Substitutions in a minibinder against S-adenosylmethionine decarboxylase

The surface covered by the binder was made of two helical stretches of the target and the loops beside them. It was rich in arginine, lysine and histidine, with a few small or nonpolar side chains among them. The target was S-adenosylmethionine decarboxylase from unclassified Candidatus Peribacteria, and the sequence used may represent a single domain. Nothing here rests on a binding measurement, as every structure and outcome was computed.

Target sequence: MTPKPSAFALLHQVFVLDAYLKRRVPTARANALVRSLVTDLLKTLHMRELGPLRVYPATDPRAPGWSFLQPITTSHVSGHYFDCEDGSPHIRIDIYSCATVQWRKAISALHKHLSLGEWRATFIDRQIDDTSAERLVLDIRGKGTTVLDEYKLSVQNRSLYGSKRSAHASA

Starting binder, 81 residues: MSEKEEKELNQLINDLNINADQIKILPKALVEYIKELREKTKSPEEFEKKLKKYLAELEEDIKGIKEDAEEEVEDFLKKVQ

Structure prediction before any mutation:
């Protein structure tokens, strides 16, 4: 009899995007844009809404912009737009799912609605136990839909149920 | 054409198709904004003022998308020379 997989063997992936935008998105246009973006993004990623999309304008006039939160059946999509008057506007987007996050397709959908400039992203296979020696972490850079660099970071998983000796003070 | 040049051409075609999709979104967004204005404004003067501002922003978006497409073509030509 083969052992059943643990509940922690489920896939958990996060994609964190930090992107300059080529054009500003004023608050007056945020609701319509974000609804269209999220609809397209979820369809592209094969995700389903769990609850309503919420869009929140910034309340501090020193940092104008807006945020959105979209719960999905497998976790959430969120973002924060910063309207920088003396610099390039930018957005921070988080996509978390307990299913596959096809981040290359996500970039294409986001670029269509936001016109991405230069961006950086981190992709993480999340893990809670030590069934694998490494966890996947990607450090990614791009512009528009073009991936400029993609580096796999070597991240060793530490045991939850045991400890390694400290690497300090051996004399 | 080399395998490298073929990949660059396919990327260009993909990028231009995205620019086309960006253009296609704009009239749909305008329709939704007009419906919102119809519900929220109390006078023809307020309606017209807000619509004109939105159209000016839309014109700037269209110019930006055109410039993006031109840059994409220029970048491709540099890569295959």
């Amino acid at each position: 009899m083969t052992p059943k997989p643990s509940a922690f063997a489920l896939l958990h992936q996060v994609f964190v995007l930090d992107a300059y935008l080529k054009r500003r998105v004023p608050t007056a246009r945020a609701n319509a844009l974000v609804r269209s973006l999220v609809t397209d993004l979820l369809k592209t990623l094969h995700m389903r809404e769990l609850g309503p999309l919420r869009v929140y304008p910034a309340t501090d006039p020193r940092a104008p912009g807006w945020s959105f939160l979209q719960p999905i059946t497998t976790s959430h999509v969120s973002g924060h737009y910063f309207d920088c008057e003396d610099g390039s506007p930018h957005i921070r987007i988080d996509i978390y799912s307990c299913a596959t996050v096809q981040w290359r397709k996500a970039i294409s959908a986001l670029h269509k609605h936001l016109s991405l400039g230069e961006w950086r992203a981190t992709f993480i296979d999340r893990q809670i136990d030590d069934t694998s020696a490494e966890r996947l972490v990607l450090d990614i850079r791009g512009k528009g839909t073009t991936v400029l660099d993609e580096y796999k970071l070597s991240v060793q998983n530490r045991s939850l149920y045991g400890s390694k000796r400290s690497a300090h003070a051996s004399a | 054409m080399s395998e490298k040049e073929e990949k660059e051409l396919n990327q260009l075609i993909n990028d231009l198709n995205i620019n086309a999709d960006q253009i296609k979104i704009l009239p749909k967004a305008l329709v939704e904004y007009i419906k919102e204005l119809r519900e929220k404004t109390k006078s023809p003067e307020e309606f017209e003022k807000k619509l004109k501002k939105y159209l000016a922003e839309l014109e700037e978006d269209i110019k930006g998308i055109k410039e993006d497409a031109e840059e994409e073509v220029e970048d491709f030509l540099k890569k295959v020379q």

The starting design met the target with two helices. On the first, binder I18, D21, Q22 and I25 gathered around target K112. Q22 also hydrogen bonded to target S115 and the backbone of H111, while binder Q11 and D15 hydrogen bonded to target T145. On the second helix, binder E57, D61, D68 and E71 formed salt bridges with target side chains among K22, R23, R29 and K143, and binder Y54 lay against target R29. Each round was compared with the parent, meaning the best design up to that point.

Round 1 substituted E to A at position 57, and predicted affinity decreased. In the parent, this glutamate on the second helix formed a salt bridge with target R29. Alanine has neither the charge nor the reach for that pairing, and the variant could not be placed reliably on the target. Losing an acid beside the arginine was a plausible cause, and the starting design remained the parent.

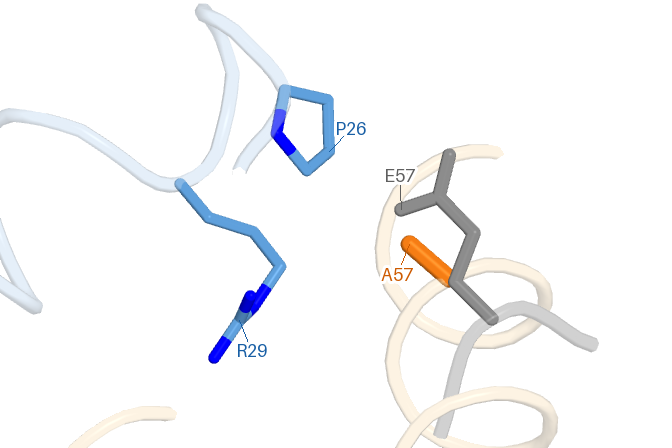
E to A at position 57 near target P26 and R29, with the old side chain in gray, the new one in orange and target residues in blue. Dashes in these pictures mark polar contacts in a single prediction; the text counts only contacts that most of the models share.

Round 2 changed A to L at position 29, and the predicted effect was positive. The alanine, on the first helix, had made no lasting contact with the target, whereas leucine rested against target A32. A small nonpolar residue like A32 leaves room for a neighbour to approach, and the longer side chain probably filled a gap that alanine could not span. This variant became the parent.

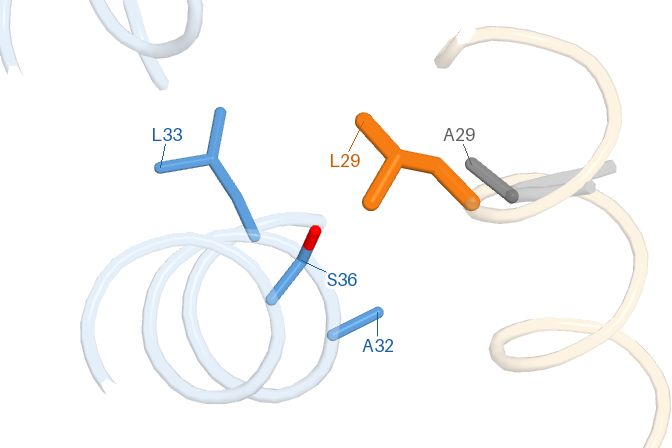
A to L at position 29, with target A32, L33 and S36.

Round 3 combined Q to L at position 22 with D to W at position 68, and predicted binding was much weaker. Binder Q22 had hydrogen bonded to the target around H111 and lain against K112, while binder D68 had formed salt bridges with target K22 and R23. Leucine has no side-chain hydrogen bonding groups, and tryptophan is bulky and uncharged. No dependable bound arrangement emerged. Since both helices lost polar contacts at once, the damage could not be assigned to either substitution, and both were dropped.

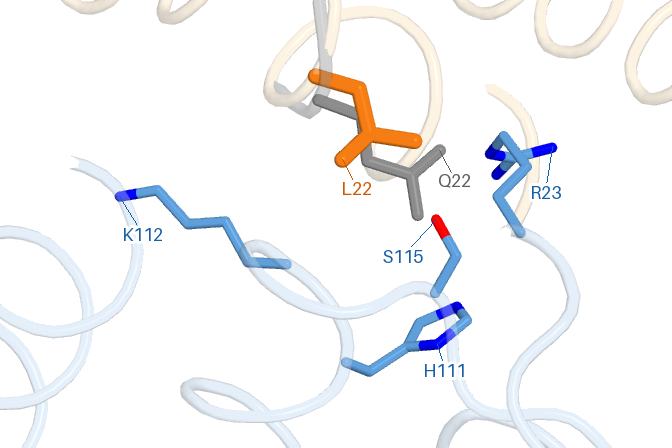
Q to L at position 22, overlaid on the parent's pose, with target R23, H111, K112 and S115.

In round 4, E to K at position 36 gave what was expected to be a weaker binder. The glutamate, on the first helix, had hydrogen bonded to target N31, and with lysine the binder's placement became uncertain. The substitution reversed a charge near a target surface already rich in basic residues, so repulsion may have contributed. The parent kept its glutamate.

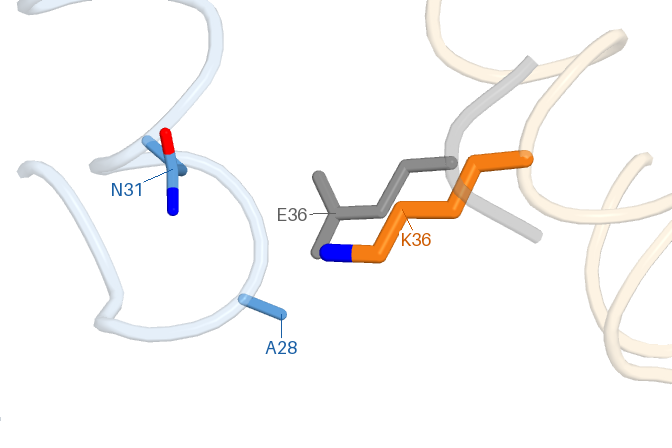
E to K at position 36, with target A28 and N31.

Round 5 tried D to E at position 68, and predicted affinity decreased. Aspartate had lain against target K22 and paired with both K22 and R23. Glutamate kept the charge but added a methylene group, and no clear binding mode was found. This suggested that the position of the carboxylate mattered as well as its charge. The substitution was not kept.

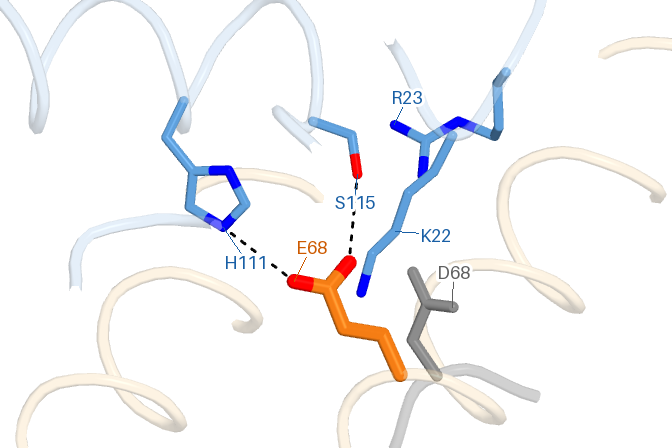
D to E at position 68, with target K22, R23, H111 and S115.

With E to D at position 36 in round 6, predicted binding was essentially unchanged. The shorter acid lost the hydrogen bond to target N31 and found no other regular partner. That bond therefore seemed dispensable, which made the positive charge a likelier explanation for the lysine result in round 4. The parent stayed as it was.

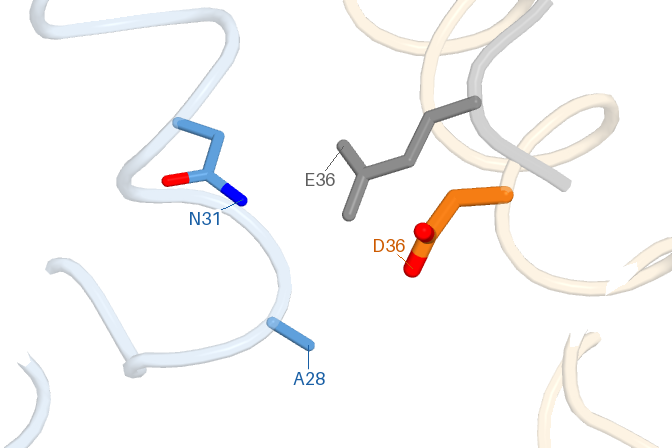
E to D at position 36, with target A28 and N31.

Round 7 substituted L to F at position 29, and the predicted effect was strongly negative. Leucine had fitted against target A32, but the phenylalanine variant had no trustworthy placement. Taken with round 2, this pointed to a limit on size or shape: alanine was apparently too short, and a rigid aromatic ring too hard to accommodate. Leucine was retained.

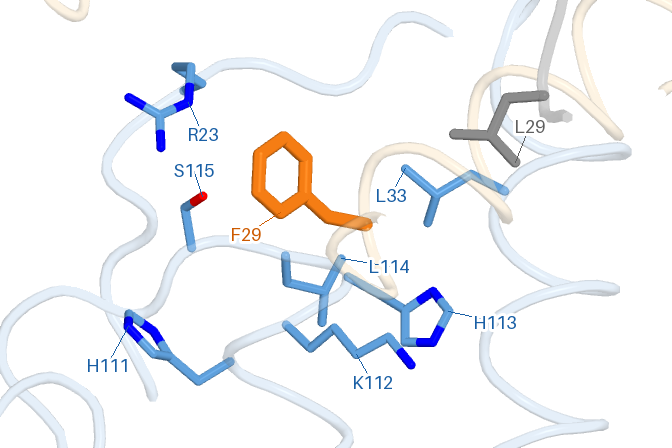
L to F at position 29, overlaid on the parent's pose, with target residues including R23, L33, K112 and H113.

Round 8 made the substitution D to Y at position 68, and predicted affinity decreased sharply. Tyrosine could not reproduce the salt bridges to target K22 and R23, and the complex was no longer well defined. An aromatic residue here was thus enough for a large predicted loss without any change at binder position 22. Together with the milder loss for glutamate, this suggested a need for a side chain both short and acidic, and D68 stayed.

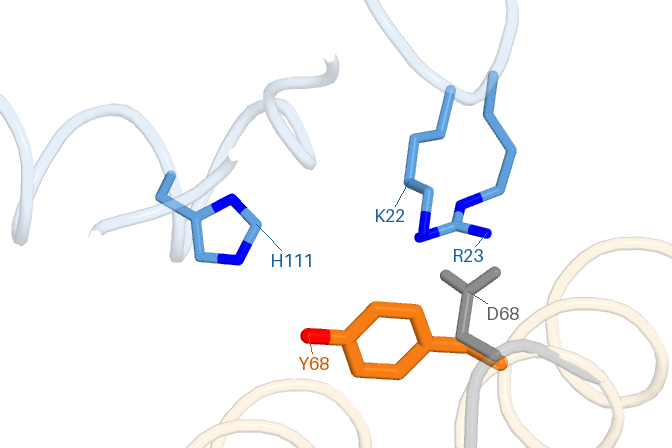
D to Y at position 68, overlaid on the parent's pose, with target K22, R23 and H111.

In round 9, Y to F at position 54 had a neutral predicted effect. Both rings lay against target R29 from the second helix. An aromatic ring can cover the flat guanidinium group or the aliphatic stem of an arginine without a hydroxyl, which probably explained the tolerance. With nothing gained, the parent kept tyrosine.

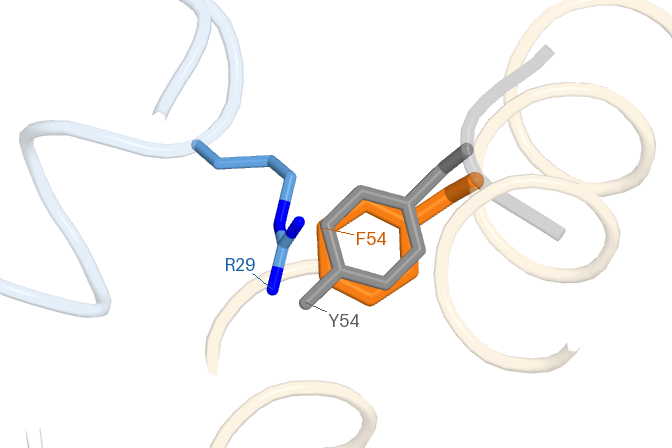
Y to F at position 54, with target R29.

Round 10 changed D to E at position 61, and predicted affinity stayed about level. Aspartate had touched target R23 and formed a salt bridge with target R29, whereas glutamate formed its salt bridge with R23 instead. Having an arginine on offer in either direction seemed to make this position more forgiving of length than position 68. Aspartate remained in the parent.

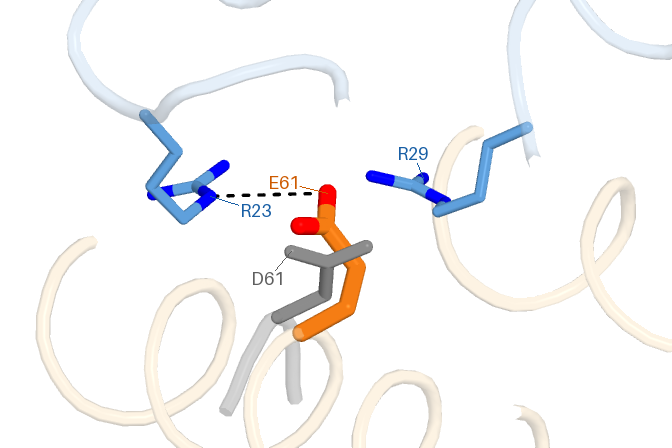
D to E at position 61, with target R23 and R29.

Round 11 paired I to G at position 25 with D to V at position 61, and the variant was expected to be a weaker binder. Binder I25 had lain against target K112 and H113, and binder D61 had bridged to target R29. Glycine removed a nonpolar side chain and tends to loosen a helix, while valine removed a charge beside the arginines. The variant's position on the target was left in doubt. Either substitution could have been responsible, and neither was carried forward.

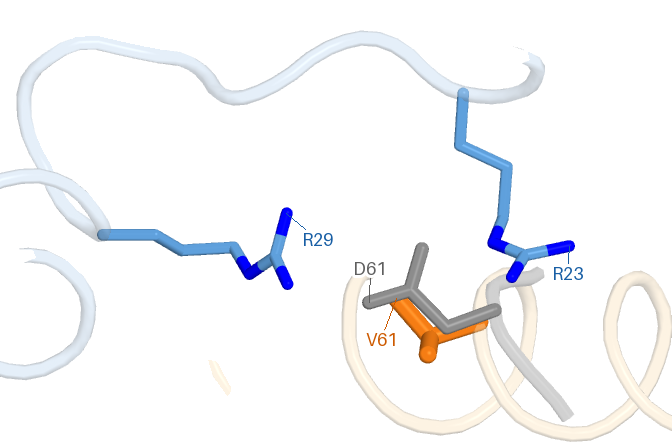
D to V at position 61, with target R23 and R29.

Round 12 tried I to M at position 18, and predicted binding was stronger. In the parent, this isoleucine on the first helix touched target H111 and T145. Methionine kept H111, gave up T145, and reached S108 and K112. Its unbranched, flexible chain probably followed the surface of the target helix more closely, including the nonpolar stem of the lysine. The variant became the new parent.

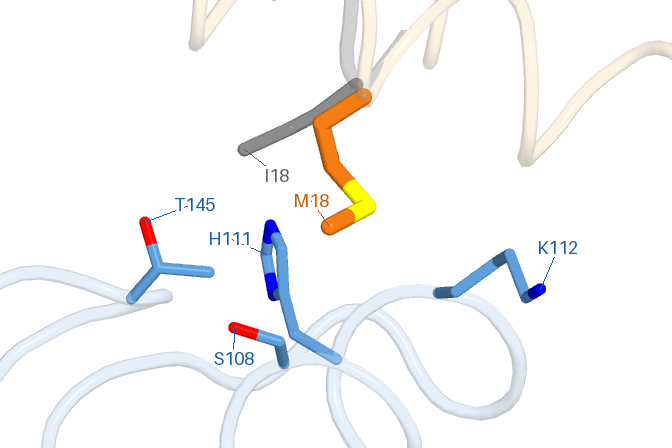
I to M at position 18, with target S108, H111, K112 and T145.

After D to E at position 21 in round 13, predicted affinity was much the same. Either acid lay against target K112, so the extra length seemed to make little difference. Elsewhere, the backbone of binder G64 regained a hydrogen bond to target R23 seen in the starting design, without any evident predicted benefit. The substitution was not adopted.

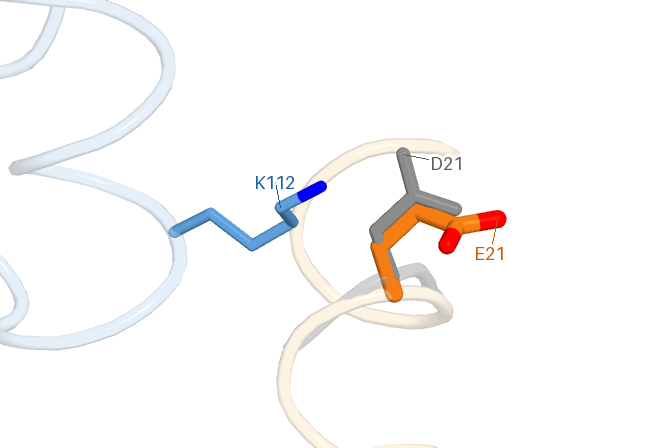
D to E at position 21, with target K112.

Round 14 substituted E to D at position 57, and predicted affinity increased. By this stage the glutamate only grazed target P26 and R29, and aspartate did the same, so the contacts did not explain the gain. Unlike the alanine of round 1, aspartate preserved a negative charge near R29, which may have mattered even without a firm salt bridge. D57 passed into the parent.

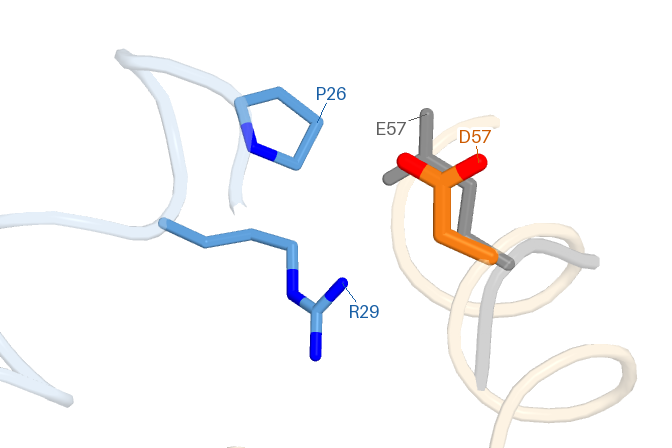
E to D at position 57, with target P26 and R29.

Round 15 made the substitution E to D at position 72, and the predicted effect was negative. Neither residue, on the second helix, kept up a contact with the target, so the interface offered no explanation. Aspartate generally favors helices less than glutamate does, and that cost may have gone unrepaid here. The parent kept E72.

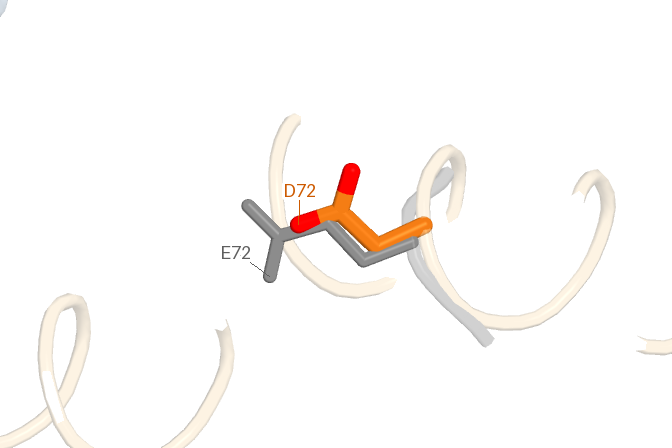
E to D at position 72, with no target residue near enough to be drawn.

Round 16 changed Q to N at position 22, and predicted binding was far weaker. Glutamine had hydrogen bonded to the backbone of target H111 while lying against K112. Asparagine carries the same amide on a shorter chain, yet the variant found no convincing bound position. A backbone partner has little freedom to move closer, so reach was probably decisive. Glutamine was retained.

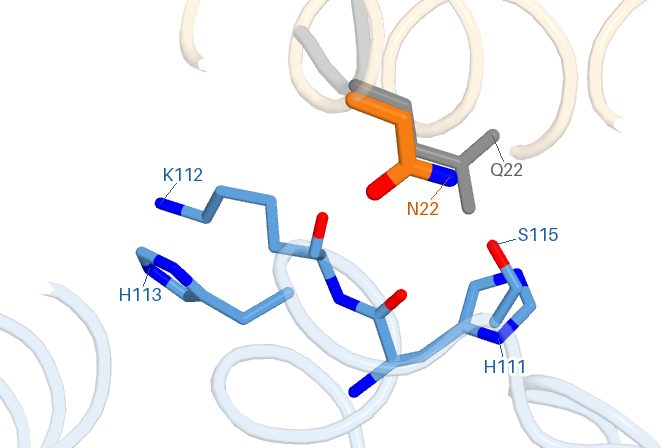
Q to N at position 22, with target H111, K112, H113 and S115.

Round 17 combined N to A at position 19 with P to F at position 27, and the variant was expected to be a stronger binder. Neither position on the first helix held a steady target contact before or after. Elsewhere, binder I25 gained contact with target K112, binder L29 with target R29 and binder Y54 with target A28, while binder E36 lost its hydrogen bond to target N31. Alanine favors helices more than asparagine, and removing proline restores a backbone hydrogen bond donor, so a more regular helix may have seated these residues better. The two effects could not be separated, and both substitutions were kept.

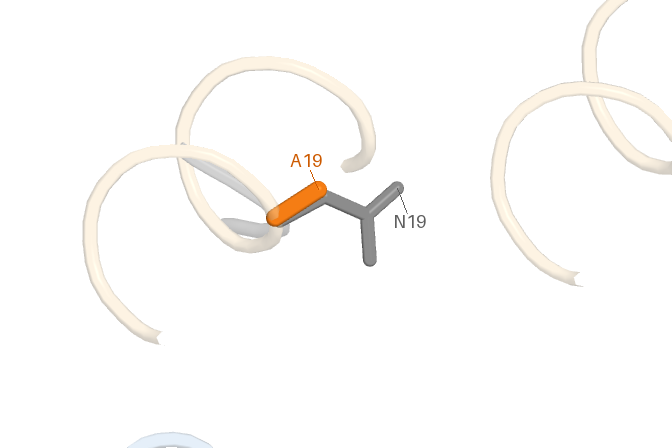
N to A at position 19, with no target residue near enough to be drawn.

The design from round 17 was the best overall. It carried M18, A19, F27, L29 and D57, its modelled interface was well defined, and its predicted binding was far stronger than that of the starting design.

Final binder: MSEKEEKELNQLINDLNMAADQIKILFKLLVEYIKELREKTKSPEEFEKKLKKYLADLEEDIKGIKEDAEEEVEDFLKKVQ

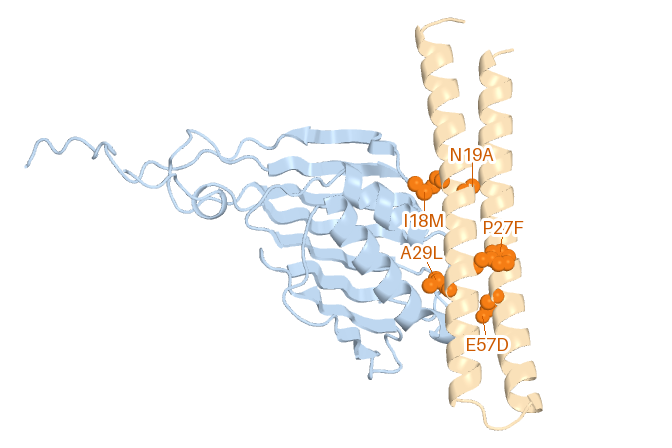
The whole final complex, with the target in pale blue, the binder in pale orange and the side chains that differ from the start as orange spheres.

On the first helix, the predictions favored a glutamine at binder position 22, long enough to hydrogen bond to target H111 and S115. Around it, a flexible methionine at 18, either acid at 21 and isoleucine at 25 covered target H111, K112 and H113, although I25 was never tested alone. Position 29 did best with leucine, which in the final design lay against target R29, A32 and L33, while binder Y33 touched target A28.

On the second helix, the predictions favored an aromatic ring at position 54 against target R29, and acids along the basic patch of target K22, R23 and R29: aspartate at 57, aspartate or glutamate at 61, and specifically aspartate at 68. Away from the interface they favored alanine at 19 together with phenylalanine at 27, and glutamate over aspartate at 72. They argued against shortening Q22, lengthening D68, placing phenylalanine at 29 or tyrosine at 68, trading the acid at 57 for alanine, and reversing the charge at 36.